Nanobody designs against a TIGR02444 family protein

Target, a TIGR02444 family protein from Kordiimonas sediminis: MKDAFLDAQDRFGMDINLALLFLYLDQHNKHLTGDTIKELYSLSHHWQSVHLAPLRQRRRSAQGTADYDDLKAQELRLEKQEQKALVAACKPCDGSGRLAAEYLKSLALPQTLQAKLLKLKSQD

Starting nanobody (VHH): QVQLVESGGGLVRTGGSLRLSCAASGSISEFAAFKWYRQAPGLQREWIATILPGGDPVYASSVEGRFTGSRENEETVYLYLNNLEPEDTAVYYCEVVDYDTGESYWGQGTQVTVSS

Modelled complex:
């Protein structure tokens, strides 16, 4: 299951933080306005393209070297910063939604990978 | 400690334009986002734009095509309000979200009044 998230991230550009947020909201019957979704997509795209994707490429290239652990720690800090950005923009209301499904569809993931990711429950 | 000052508000006729500015003082993260909100009398505060340090601004649907955000530098952003309508009358607020700490900081607001 961790491989499915990493596969979606590495091959299709899925933002794991955003996907997990949407799964959580869907599972708890929370909904977002179109403007909130738009802002979250913009934050996700910015964080992924400007910060995380270049750092992940460096980390993968440093595997087996002395730099690997430091690059991994930098990646974790950026992921935590993104989590704060997404939470700060998230203004949920009550209601049913398909936030995760729409996000995964927008990335054109293979249907089998989408199905695997959508069956996951958020942890308490 | 971050302090924000909005300016540029005022009275303008329908169809007119204004430029709002938001200037931060103090230490902010290079990853900080500036966000614009407005609050009309008797209504809840409404998000209208997010300005990121290295990306295109994103806008609420109610203002897209009429309002333009830009970032002058790490500490100052602008919001250009064009083709203003009376419905745009509100106090406009700037927020900085510091992603290192997770804290947000707000300015005092600047009044925009659009006359018929």
């Amino acid at each position: 299951m961790k491989d499915a998230f990493l596969d979606a991230q590495d091959r299709f550009g899925m933002d794991i933080n955003l996907a997990l947020l949407f799964l959580y909201l869907d599972q708890h019957n929370k909904h977002l306005t179109g403007d909130t979704i738009k802002e979250l997509y913009s934050l996700s795209h910015h964080w992924q393209s400007v910060h995380l994707a270049p750092l992940r490429q460096r980390r993968r290239s440093a595997q087996g070297t002395a730099d690997y652990d430091d690059l991994k720690a930098q990646e974790l800090r950026l992921e935590k910063q993104e989590q704060k950005a997404l939470v700060a923009a998230c203004k949920p209301c009550d209601g049913s939604g398909r936030l995760a499904a729409e996000y995964l569809k927008s990335l054109a993931l293979p249907q089998t990978l989408q199905a695997k990711l959508l069956k996951l429950k958020s942890q308490d | 400690q971050v302090q924000l000052v909005e300016s540029g508000g005022g009275l303008v006729r329908t169809g007119g334009s204004l430029r709002l500015s938001c200037a931060a003082s103090g230490s902010i993260s290079e990853f900080a986002a500036f966000k614009w909100y407005r609050q009309a009398p008797g209504l809840q505060r409404e998000w209208i734009a997010t300005i990121l340090p290295g990306g295109d601004p994103v806008y609420a649907s109610s203002v897209e095509g009429r309002f333009t955000g830009s970032r002058e530098n790490e500490e100052t952003v602008y919001l250009y309000l064009n083709n203003l309508e009376p419905e745009d009358t509100a106090v406009y607020y700037c927020e900085v979200v510091d992603y290192d700490t997770g804290e947000s900081y707000w300015g005092q607001g600047t009044q925009v009044t659009v006359s018929s």

The site is largely helical, spanning target residues Asp35 to His51 and a second stretch around Leu78 to Ala88. The nanobody's CDR2 lies along target Lys38, Glu39, Ser42, Leu43 and His46, while CDR1 and CDR3 reach target Trp47 and Gln81. Its framework meets target Asp35, Lys38 and Glu39. Numbering runs sequentially along each chain and follows no antibody scheme.

All structures and binding effects described here are predicted by computation; none is measured. Each design makes swaps in the incumbent, the best nanobody so far, and is compared with it.

1. T50H/L52D/P53Y, all in CDR2, is predicted to be strongly deleterious. In the incumbent, Thr50 hydrogen-bonds to target Glu39, Leu52 rests against target Leu43 and His46, and Pro53 also leans on His46. The variant has no reliable placement. A carboxylate may suit the partly nonpolar patch poorly, but the swaps cannot be judged separately.

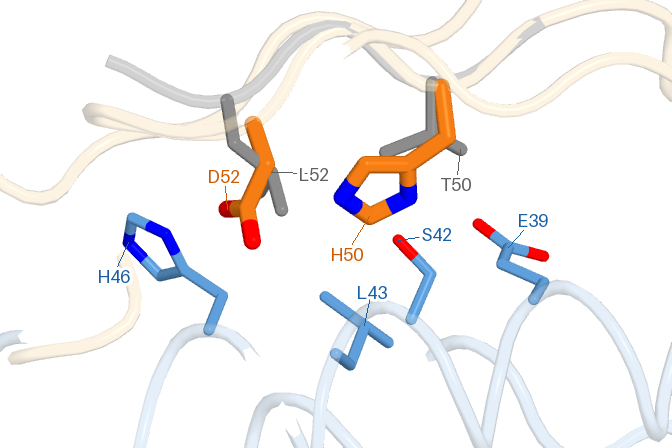
L52D and T50H laid onto the earlier pose near target Glu39, Ser42, Leu43 and His46, with old side chains gray, new ones orange and target residues blue. The close-ups each come from a single predicted structure, whose polar contacts are dashed; the text counts only contacts that most of the models share.

2. With L52F/G55D/D56Y, the nanobody is far less likely to bind, by the model. Besides changing the side chain on target Leu43 and His46, this design replaces Gly55 and Asp56, which only graze target His46 and Ser42. No dependable complex emerges. Losing glycine's flexibility could strain CDR2, though any of the swaps may be responsible.

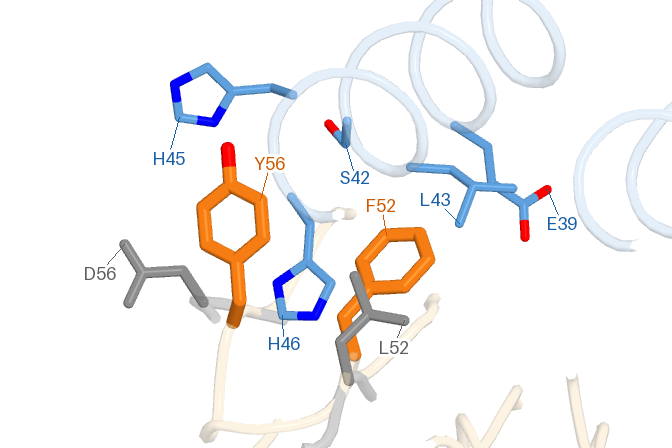
L52F and D56Y near target Ser42, Leu43, His45 and His46.

3. L52Q/V58S/Y99Q is predicted to be highly deleterious. The incumbent's Val58 lies across target Lys38, Glu39 and Ser42, and its CDR3 Tyr99 covers target Trp47 and Ala85. Making these and Leu52 more polar at once plausibly removes too much packing, but the model settles on no pose in which to check.

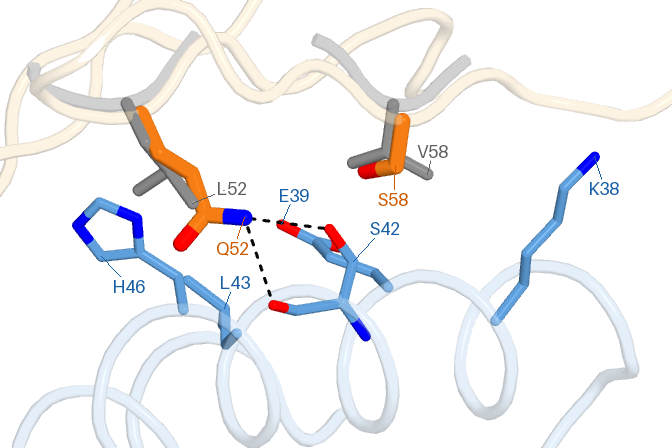
L52Q and V58S near target Lys38, Glu39, Ser42, Leu43 and His46.

4. A large deleterious effect is predicted for D100Y. Asp100 in CDR3 hydrogen-bonds to target Gln81 and makes a backbone hydrogen bond with target Lys84. With tyrosine, the binding mode becomes uncertain. This swap stands alone, so the position seems poorly suited to a bulky ring in place of a short polar group.

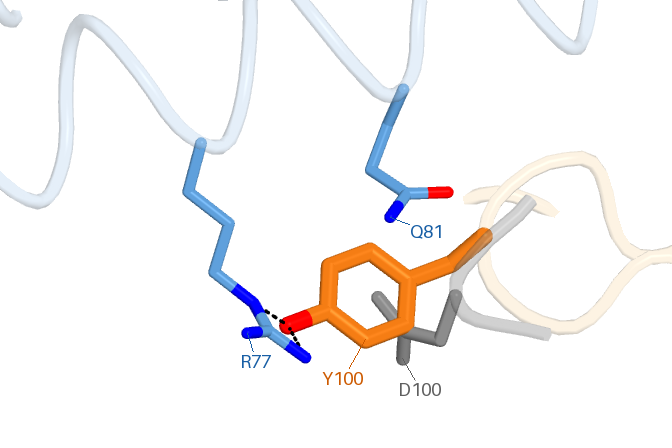
D100Y near target Arg77 and Gln81.

5. G55Y/Y59G leaves the design much less likely to bind, by the model. Gly55 only brushes target His46, while Tyr59 forms a backbone hydrogen bond with target Lys38. The variant cannot be placed reliably. Glycine can still make backbone bonds, so altered loop shape or lost support from the tyrosine ring is a possible cause.

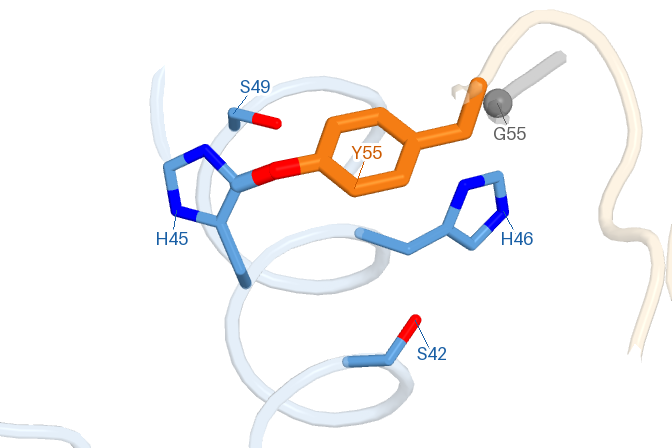
G55Y near target Ser42, His45, His46 and Ser49.

6. L52G/Y59T is predicted to be severely deleterious. Glycine removes the side chain that covers target Leu43 and His46, and threonine shortens the residue bonded to target Lys38. No convincing pose results. An unfilled space at position 52 is a reasonable suspicion, although neither swap is isolated.

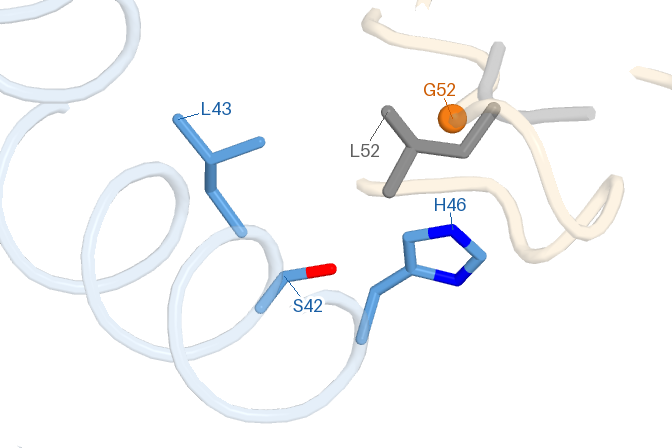
L52G near target Ser42, Leu43 and His46.

7. S29D/F31H, in CDR1, is predicted to be beneficial, and this design becomes the incumbent. Ser29 has no lasting contact, whereas Asp29 forms a salt bridge with target Arg77 and a hydrogen bond to target Gln81. His31 keeps phenylalanine's packing against target Trp47, His51 and Leu78, and hydrogen-bonds to Gln81 where the old ring only rested on it. Elsewhere, nanobody Val97 gains target Ala88 and Tyr99 gains Gln81, while Leu52 loses target Leu43. The pair appears to satisfy polar groups without giving up ring packing.

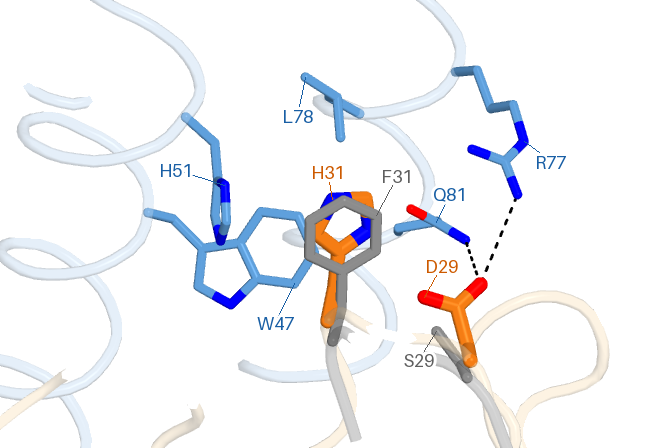
F31H and S29D among target Trp47, His51, Arg77, Leu78 and Gln81.

8. For L52W/Y99N/D100S, the prediction is strongly deleterious. The incumbent has Leu52 on target His46, Tyr99 on target Trp47, Gln81 and Ala85, and Asp100 bonded to Gln81. The variant lacks a trustworthy pose. Tryptophan may crowd CDR2, or the smaller polar residues may leave CDR3 with too little contact.

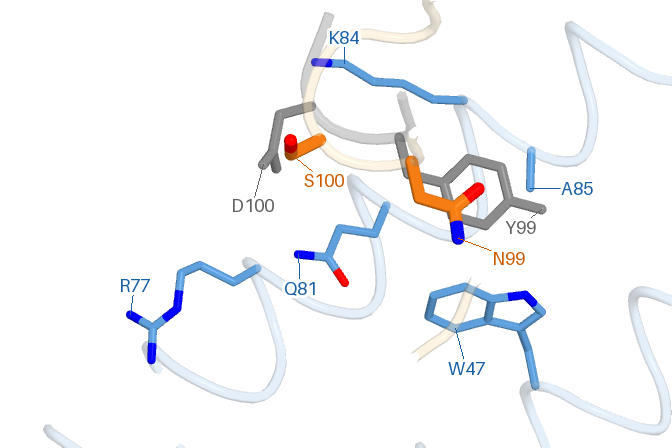
Y99N and D100S near target Trp47, Arg77, Gln81, Lys84 and Ala85.

9. D56H makes the nanobody less likely to bind, by the model. Neither aspartate nor histidine at this CDR2 position holds a steady contact with the target. The framework's Trp47 does lose a hydrogen bond to target Glu39, but local contacts do not explain the result.

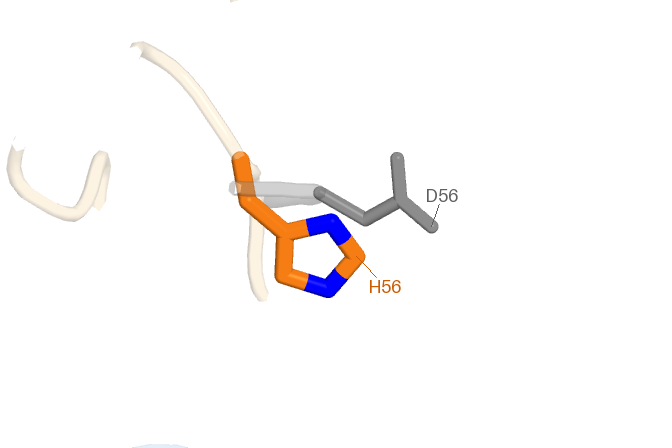
D56H, with no target residue close enough to draw.

10. D29H/Y59R/V97R is predicted to be very deleterious. It removes the carboxylate paired with target Arg77, replaces the tyrosine whose backbone bonds to target Lys38, and puts a long cation where CDR3 Val97 touches target Ala88. The model finds no reliable complex. Added positive charge may be unwelcome near target Lys38 and Lys84, though the causes cannot be separated.

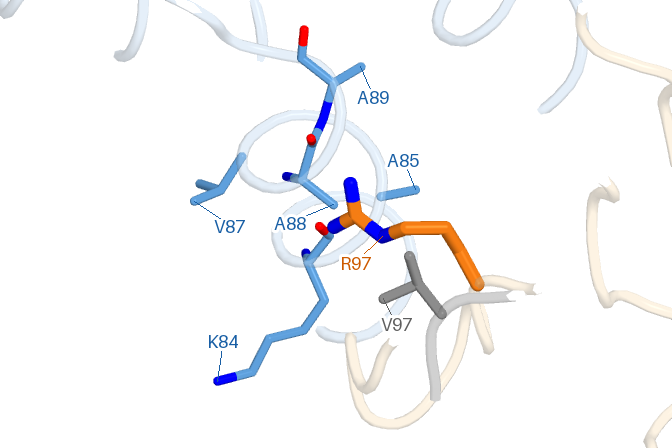
V97R laid onto the earlier pose near target Lys84, Ala85, Val87, Ala88 and Ala89.

11. D29N is predicted to be deleterious. Asparagine is about the size of aspartate but uncharged. It loses the salt bridge to target Arg77, and the hydrogen bond to target Gln81 fades to a glancing touch. This suggests that the carboxylate itself contributes in the incumbent.

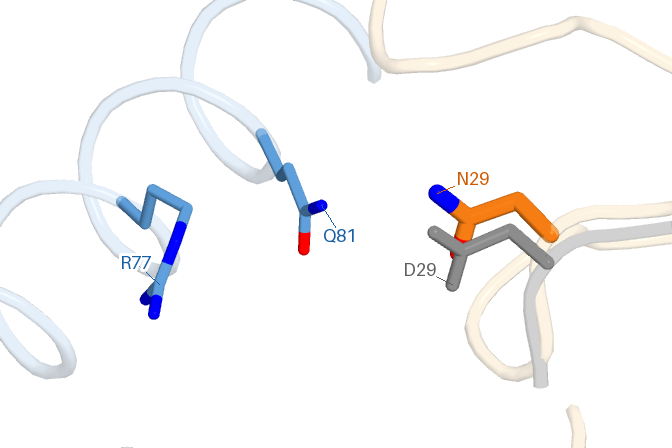
D29N beside target Arg77 and Gln81.

12. By the model, Y99S is far less likely to bind than the incumbent. Tyr99 spreads over target Trp47, Gln81 and Ala85, and with serine no firm pose is found. A small hydroxyl side chain probably offers too little nonpolar surface for this patch.

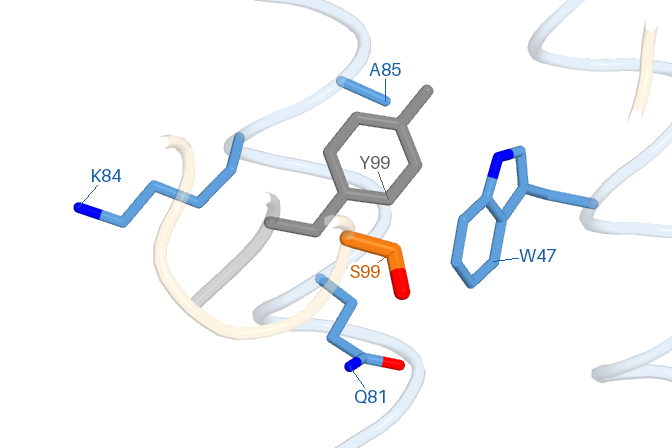
Y99S laid onto the earlier pose near target Trp47, Gln81, Lys84 and Ala85.

13. L52F on its own is predicted to be beneficial and is carried forward in the new incumbent. Leu52 reaches only target His46, whereas Phe52 lies against target Ser42, Leu43 and His46. Fuller coverage of the helix seems to outweigh nanobody Thr50's lost packing on target Glu39. The result also points to G55D/D56Y as the likelier trouble in design 2, although CDR1 differs there.

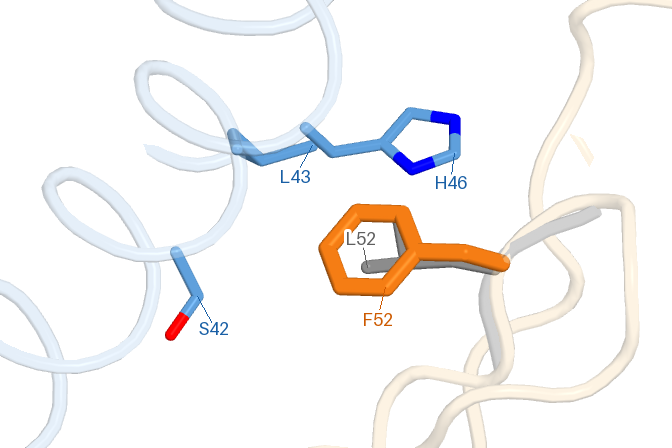
L52F against target Ser42, Leu43 and His46.

14. D56H/Y99L is predicted to be strongly deleterious. In the current incumbent, Asp56 makes no steady contact, while Tyr99 covers target Trp47, Gln81, Lys84 and Ala85. The variant's placement is uncertain. Leucine is nonpolar but may have the wrong shape; since D56H is already unfavorable in design 9, leucine's share of the loss is unclear.

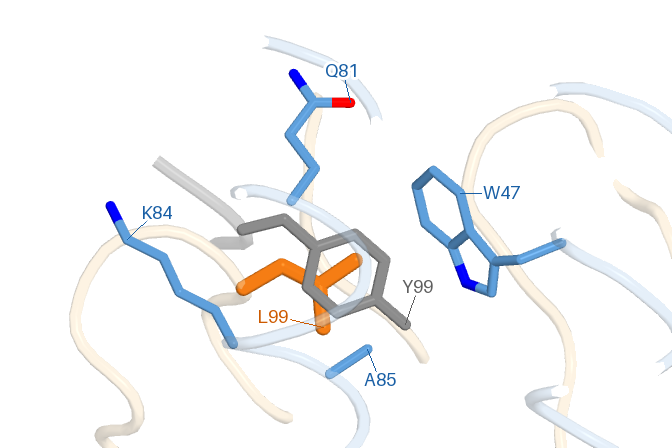
Y99L near target Trp47, Gln81, Lys84 and Ala85.

15. Y99D makes binding much less likely, by the model. It trades the ring over target Trp47, Gln81, Lys84 and Ala85 for a short carboxylate, and no dependable pose remains. Even with Lys84 nearby, charge does not appear to make up for lost nonpolar contact.

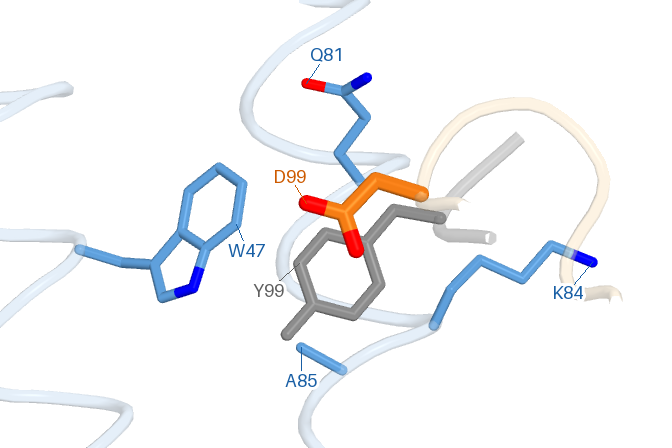
Y99D laid onto the earlier pose near target Trp47, Gln81, Lys84 and Ala85.

16. The predicted effect of D100W is heavily deleterious. In this incumbent, Asp100 forms a salt bridge with target Arg77 as well as its hydrogen bond to target Gln81. Tryptophan yields no credible complex. Together with design 4, this suggests that large aromatics fit poorly here.

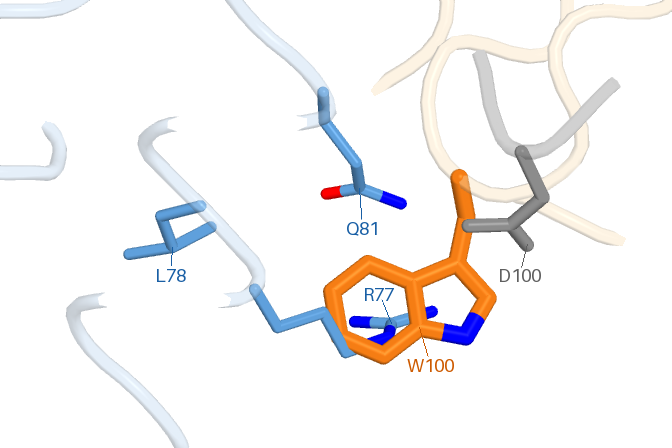
D100W near target Arg77, Leu78 and Gln81.

17. With F52Q/Y99V/D100N, the nanobody is more likely to bind, by the model, and becomes the incumbent. Gln52 keeps phenylalanine's contact with target Leu43 and His46 and hydrogen-bonds to both the side chain and backbone of target Ser42. Val99 touches only target Gln81, a smaller footprint than tyrosine's. Asn100 keeps the hydrogen bond to Gln81, but neither it nor Asp29 forms a salt bridge with target Arg77. In CDR2, Pro53 gains a backbone hydrogen bond with His46, and Thr50 and Val58 gain packing on target Glu39. A closer CDR2 fit may offset the losses elsewhere, but no swap can be credited individually.

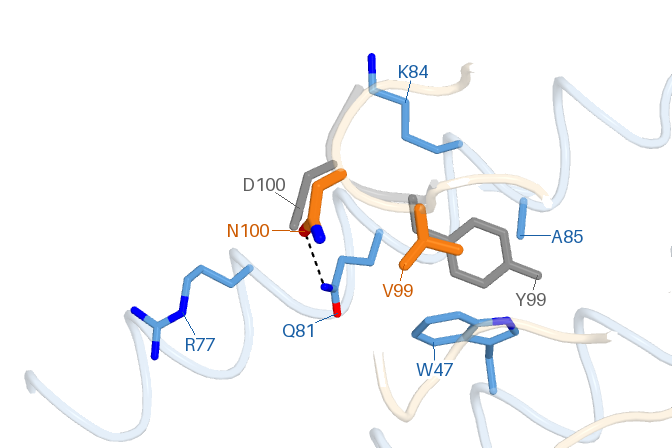
Y99V and D100N near target Trp47, Arg77, Gln81, Lys84 and Ala85.

Design 17 is the best overall. It carries S29D/F31H/L52Q/Y99V/D100N relative to the start and is far more likely to bind, by the model, with a confidently predicted interface.

Final nanobody: QVQLVESGGGLVRTGGSLRLSCAASGSIDEHAAFKWYRQAPGLQREWIATIQPGGDPVYASSVEGRFTGSRENEETVYLYLNNLEPEDTAVYYCEVVDVNTGESYWGQGTQVTVSS

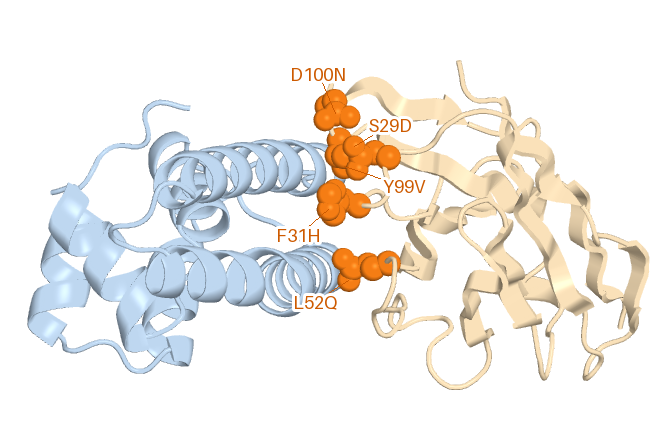
The whole final complex, with the target pale blue, the nanobody pale orange and side chains that differ from the start as orange spheres.

The predictions favor a binder that combines packing with hydrogen bonds on both parts of this site. In CDR1, they favor aspartate over asparagine at position 29, near target Arg77 and Gln81, although its salt bridge is absent from the final complex. Position 31 suits a ring against target Trp47, His51 and Leu78, with histidine also bonding to Gln81.

In CDR2, position 52 appears to need a side chain that spans target Ser42, Leu43 and His46. Phenylalanine helps alone, and glutamine works in the final combination, though not in that of design 3. Nanobody Lys35, Trp47, Thr50, Val58, Tyr59, Ser61 and Glu64 hold the region around target Asp35, Lys38 and Glu39 in both the starting and final designs. Pro53, Gly55 and Asp56 are also best retained, though only Asp56 is tested alone.

In CDR3, the favored designs keep Val97 on target Ala88 and use tyrosine or valine at position 99, with valine seen only alongside Gln52 and Asn100. Position 100 favors a short aspartate or asparagine that can bond to target Gln81. The predictions argue against serine or aspartate at 99, large aromatics at 100 and histidine at 56.